Biochemist: The target is a transcriptional repressor from Actinomycetes. Its site combines a helical surface with neighbouring strands and loops, and the binder is an 86-residue minibinder.

Target: MTGRRDDVRRALSTTDGFRSAQDIYADLRAAGSRIGLTTVYRALQVLSDSGEVDVLRTDEGEAVYRACRTDEHHHHLVCRVCGRTVEIEGPAVEKWAEAIGAEHGFRDVTHTVEVFGTCSNH

Starting design: GPPLRITTDELAAVAMALGERQGIPDEELDRLMAFVWAGQGPNVPVDDLWASVDARRDTPEYRLVEPYLPDLRADVRAFAARKARQ

A model of the two together, with the target as the first chain:
């Protein structure tokens, strides 16, 4: 399935935003691919396990995917309508998480922060 | 308690696990997933999912996937119940 995986990887690389597997599937089908939906999900799983894609859960709980960037220590502001994504720096969030942990007697604190909204195109 | 819910990616994972367990060809699994999901939103109550399936029982599409539906229903319900306990 490497050829099908490459198709999925390419579809992800041509778009900057997070998209659902269903959206990726629809885009591939519209471009003439005969790819099946299970093949899209399998490819996304493999790409995620290899660190080639980022996965987030929306506030509705849906998994959405984007080609992984090499940057570290950044969070995402994501449009819940179109998937437009802005990389944001959050050193204040790291300090806050450490402070909250220390205040309540926790050490080795980690966090995940993603911000969802609706961009001005909607 | 609140109604059990499932997202489209979770439904796909449950269906793929069933397919692996029973040796369902990917082509048939695609047909099953497309039929059951039927363009609903990304997060649906499990009961609404099955109400939609049941409403379409008199279609050729239903007949093609019917052998897989009982086990998929059970696996989806087990998944959603386990998720709700977390």

How do the two meet?

Structural biologist: The binder's first two helices lie against the target around Thr38, Tyr41 and Arg42, while its loops reach target Glu60, Gly61 and Glu62. All the structures and binding outcomes here are computed predictions, not measurements.

Biochemist: What do D26Y and L29F together do to binding?

Structural biologist: Predicted binding becomes far weaker than the starting design's. In binder helix 2, Asp26 originally forms a salt bridge with target Arg42, and Leu29 rests on target Thr38. Tyrosine removes the charge and phenylalanine adds bulk, but the mutant cannot be placed reliably, and either could be responsible.

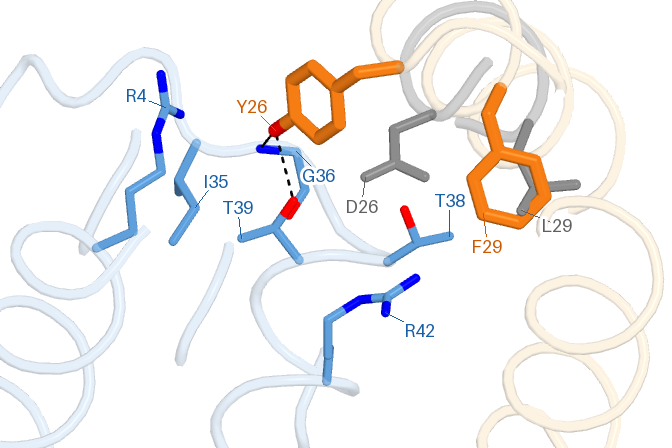
D26Y and L29F near target Thr38 and Arg42, with old side chains gray, new ones orange and target residues blue. Dashes in these pictures mark polar contacts in a single prediction; the text goes by what most predictions agree on, which may be fewer bonds.

Biochemist: True or false: E10Y with D30H binds less tightly than the starting design.

Structural biologist: True, far less tightly in the prediction, with no dependable bound structure. Binder Glu10 only grazes target Arg57, whereas Asp30 sits against target Gly36 and Thr38, hydrogen bonding to the latter's backbone and side chain. Histidine may not reproduce those bonds, though the pair leaves that unproven.

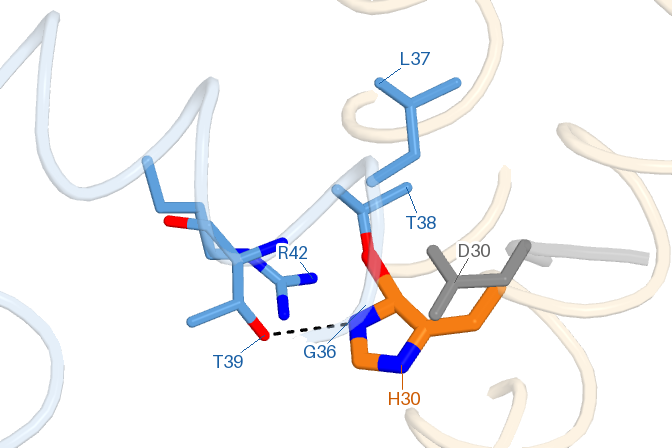
D30H beside target Gly36, Leu37 and Thr38.

Biochemist: Should I worry that L29M might wreck binding?

Structural biologist: No, it seems to leave predicted binding alone. The flexible methionine only brushes target Thr38, where leucine packs, and binder Asp30 loses its packing there too. That close fit appears dispensable, but with no gain, leucine stays.

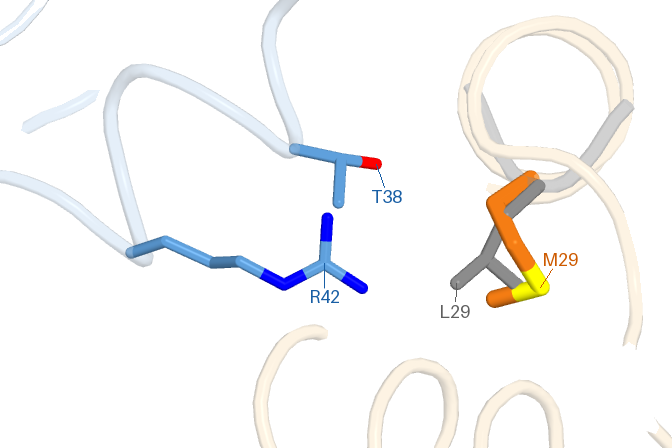
L29M near target Thr38 and Arg42.

Biochemist: What follows from D9E with E20S?

Structural biologist: Computed binding becomes much weaker, and no convincing complex emerges. In binder helix 1, Asp9 pairs with target Arg57, hydrogen bonds to the backbone of target Ala63 and touches target Tyr41. Binder Glu20 pairs with target Arg42. Lengthening one acid and removing the other could disturb either patch.

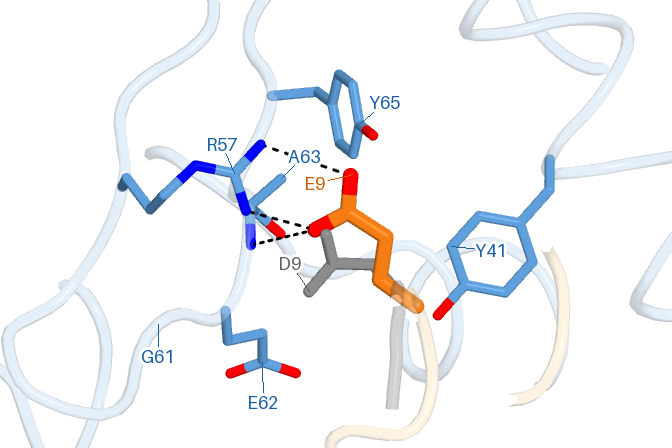
D9E among target Tyr41, Arg57 and Ala63.

Biochemist: True or false: T8F weakens binding.

Structural biologist: False; modelled binding is roughly equal. Thr8, in binder helix 1, hardly reaches the target, while phenylalanine lies against target Gln22, Leu37 and Tyr41. Binder Met33 loses its contact with that tyrosine, perhaps cancelling the benefit, and the mutation is not kept.

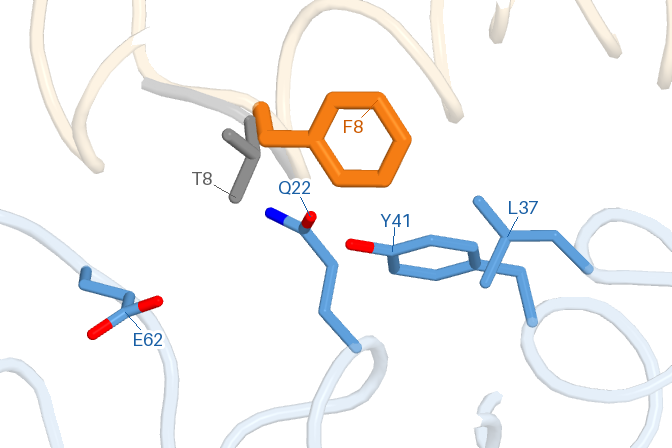
T8F near target Gln22, Leu37 and Tyr41.

Biochemist: Is A12G cause for concern?

Structural biologist: Yes, binding is predicted to worsen. The methyl of Ala12, in binder helix 1, rests on target Tyr41, which glycine scarcely touches. Glycine also tends to destabilize helices, and new hydrogen bonds from binder Thr8 apparently do not compensate.

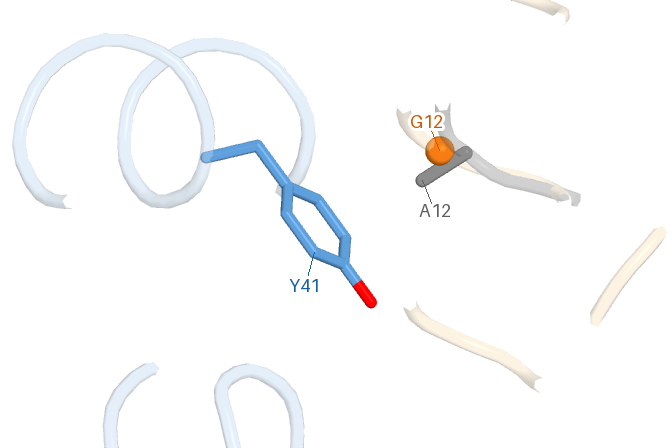
A12G beside target Tyr41.

Biochemist: What consequence does D9S have?

Structural biologist: Predicted binding becomes far weaker, with no reliable placement of the binder. This isolates binder Asp9. Serine is shorter and neutral, so it presumably cannot replace a carboxylate that engages both Arg57 and the Ala63 backbone on the target's strands.

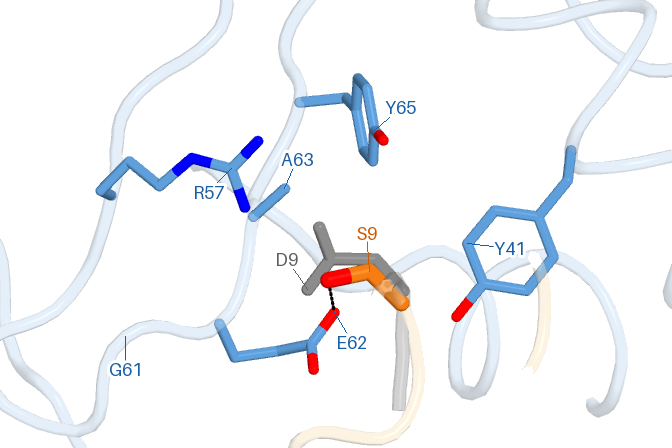
D9S among target Tyr41, Arg57 and Ala63.

Biochemist: True or false: M16F with W37L binds less tightly than the best design so far.

Structural biologist: True, according to the prediction. Met16, in binder helix 1, spans target Tyr41 and Arg42, but phenylalanine keeps only the arginine contact. Trp37, in binder helix 2, leans on target Gln22, which the smaller leucine just skims. Either loss of packing could matter.

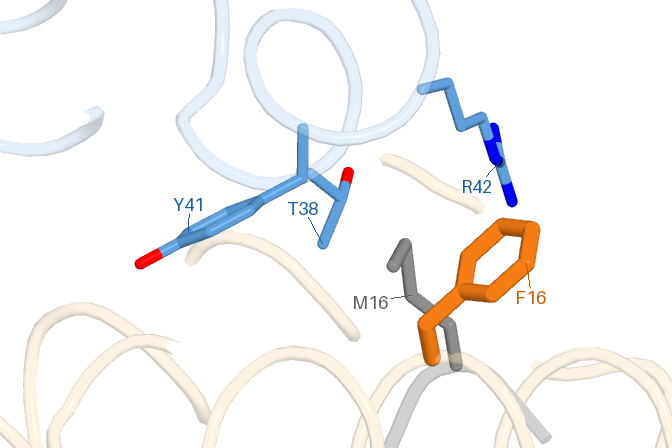
M16F near target Tyr41 and Arg42.

Biochemist: Could A81E spoil binding?

Structural biologist: It is expected to make little difference. Position 81, in binder helix 4, has no lasting contact with the target as either residue. Alanine stays.

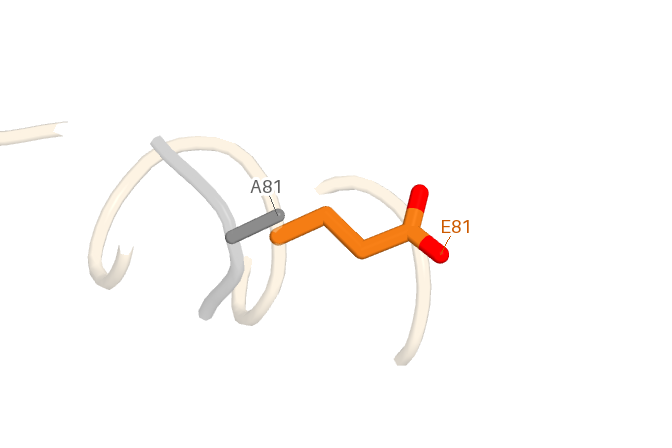
A81E, with no target residue close enough to be drawn.

Biochemist: How does P42L affect binding?

Structural biologist: Modelled binding becomes weaker. Both proline and leucine in this binder loop touch target Glu62, but binder Asp9 loses its hydrogen bond to target Ala63, and binder Met33 comes off target Tyr41. The loop change may shift how the binder sits.

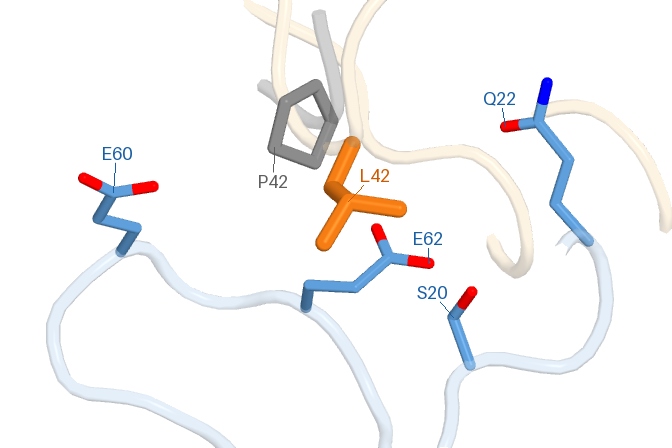
P42L near target Glu60 and Glu62.

Biochemist: True or false: M16Y with L29Y loosens binding.

Structural biologist: True, and the predicted loss is large. Binder Met16 and Leu29 originally cover Tyr41, Arg42 and Thr38 on the target's helix. Two bulky rings may crowd that surface, but there is no trustworthy complex to show it.

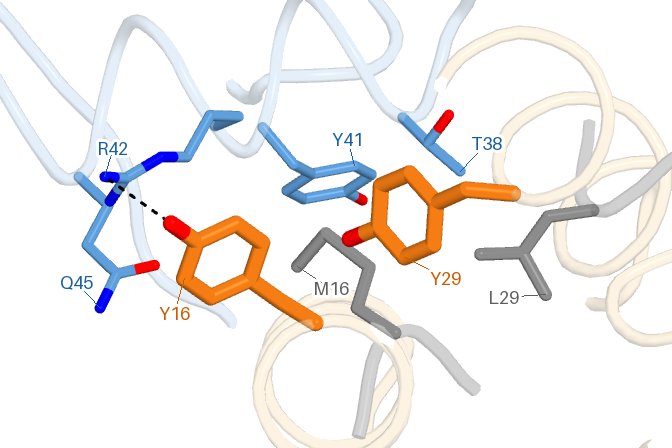
M16Y and L29Y near target Thr38, Tyr41 and Arg42.

Biochemist: Should I be uneasy about D9E with L29F?

Structural biologist: Yes, binding is predicted to worsen greatly, without a settled bound arrangement. Glutamate keeps binder Asp9's charge but may overshoot target Arg57 and Ala63, while phenylalanine may crowd target Thr38. Both appear in other poor pairs, but neither appears alone.

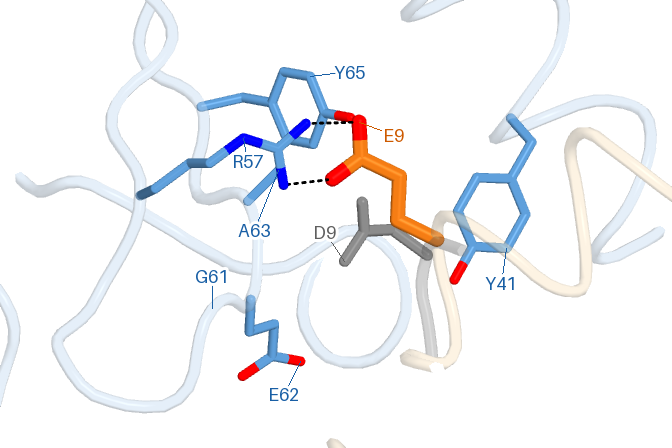
D9E near target Arg57, Glu62 and Ala63.

Biochemist: What does T8P do to binding?

Structural biologist: Predicted binding becomes stronger, making this the best design so far. Proline packs against target Glu62, which threonine only grazes, and its rigid ring may suit the start of binder helix 1. The contacts explain this incompletely: binder Asp30 and Met33 lose some packing, and binder Asp9 comes near the like charge of target Glu62.

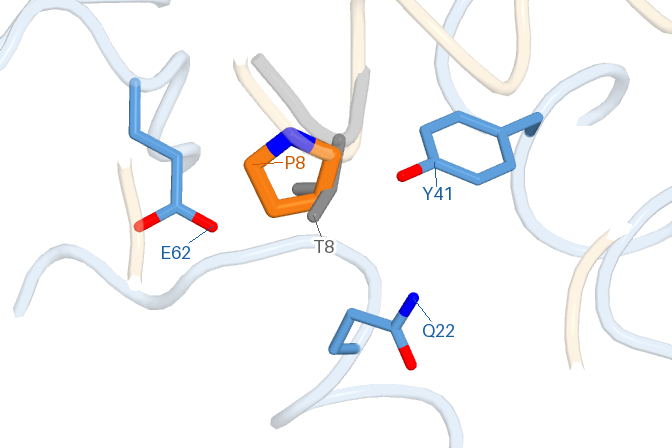
T8P near target Gln22, Tyr41 and Glu62.

Biochemist: With Pro8 carried forward, true or false: P42R weakens binding.

Structural biologist: False; computed binding is roughly equal. Binder Pro42 now touches target Glu60 and Glu62. Arginine gives up the first contact and adds a salt bridge to the second residue, apparently an even trade, so proline stays.

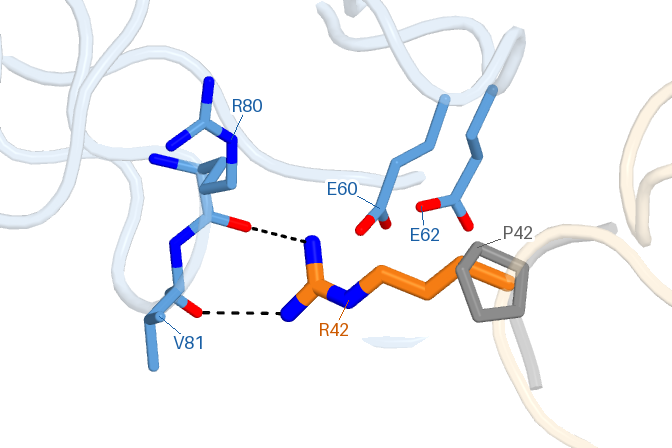
P42R beside target Glu60 and Glu62.

Biochemist: I'm worried about T7V with E10K. Should I be?

Structural biologist: Yes, binding is expected to worsen. Binder loop residue Thr7 touches target Gly61 and Glu62, while valine keeps only Gly61. Lysine brings positive charge near target Arg57. Binder Pro8 also loses its Glu62 contact, and Asp9 its bond to the target backbone, so both repulsion and poorer fit could contribute.

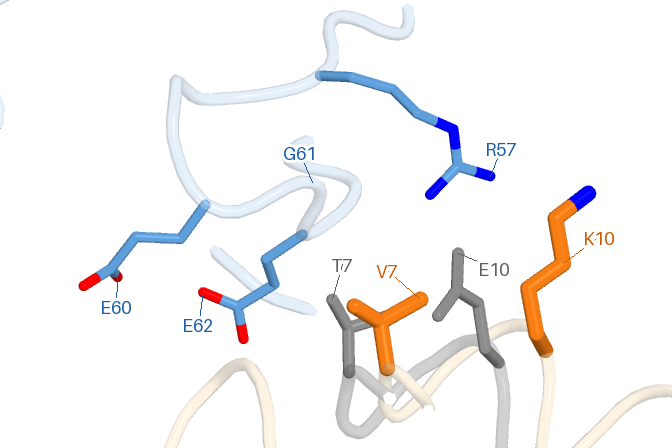
T7V and E10K near target Arg57, Gly61 and Glu62.

Biochemist: What is the effect of A34L with P67Q?

Structural biologist: Modelled binding becomes stronger, and both join T8P in the best design so far. Ala34, in binder helix 2, makes no stable contact, but leucine reaches the hydrophobic side chains of target Tyr25 and Leu37. Binder Asp30 also gains packing against that Leu37. Position 67, in binder helix 4, stays off the interface, so A34L is the likelier cause, though no design isolates it.

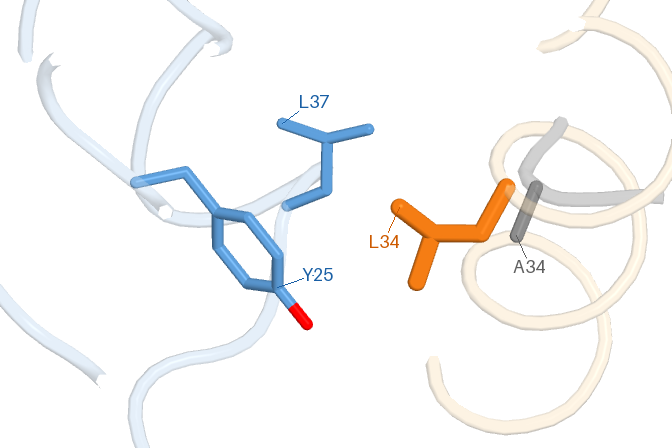
A34L beside target Tyr25 and Leu37.

Biochemist: True or false: adding A12I makes that design bind less tightly.

Structural biologist: True, far less tightly by prediction. Isoleucine keeps alanine's contact with target Tyr41 and reaches target Leu37, but binder Met33 loses its own contact with that leucine. Since glycine also fares worse, the space seems suited to a methyl group.

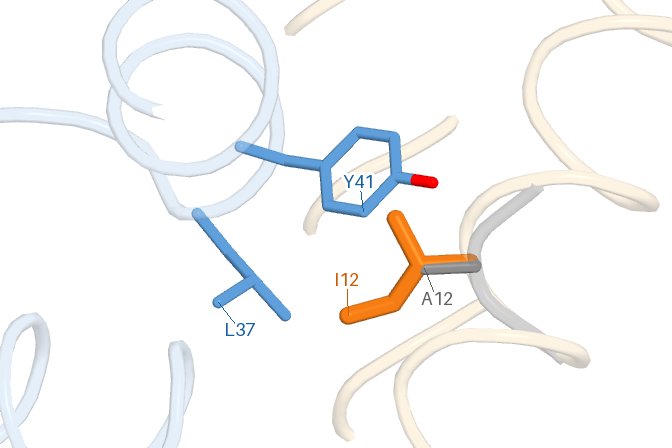
A12I beside target Leu37 and Tyr41.

Biochemist: Which design is best overall?

Structural biologist: The one carrying T8P, A34L and P67Q. It is predicted to bind far better than the start, with a confidently modelled interface.

Final design: GPPLRITPDELAAVAMALGERQGIPDEELDRLMLFVWAGQGPNVPVDDLWASVDARRDTPEYRLVEQYLPDLRADVRAFAARKARQ

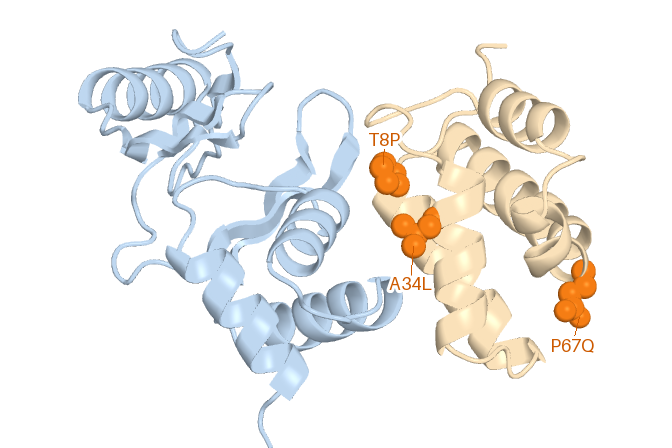
The final complex, with the target pale blue, the binder pale orange and side chains that differ from the start as orange spheres.

Biochemist: So what does this target want from a binder?

Structural biologist: The predictions favor precisely placed acids around a closely fitted hydrophobic centre. Binder Asp9, engaging target Arg57 and the Ala63 backbone, is the best supported acid. Binder Asp26 pairs with target Arg42, and binder Asp30 bonds to the backbone of target Leu37 and Thr38, though their importance is inferred from paired mutations.

In the centre, they favor small Ala12 and flexible Met16 against target Tyr41, Met33 against target Leu37 and Thr38, and Leu34 reaching target Tyr25. Prolines at binder positions 8 and 42 suit the surface around target Glu62, with arginine tolerated at 42.

They disfavor serine at binder position 9, glycine or isoleucine at 12, and leucine at 42. With less certainty, they also argue against a longer acid at 9, aromatic rings at 16 and 29, and positive charge beside target Arg57.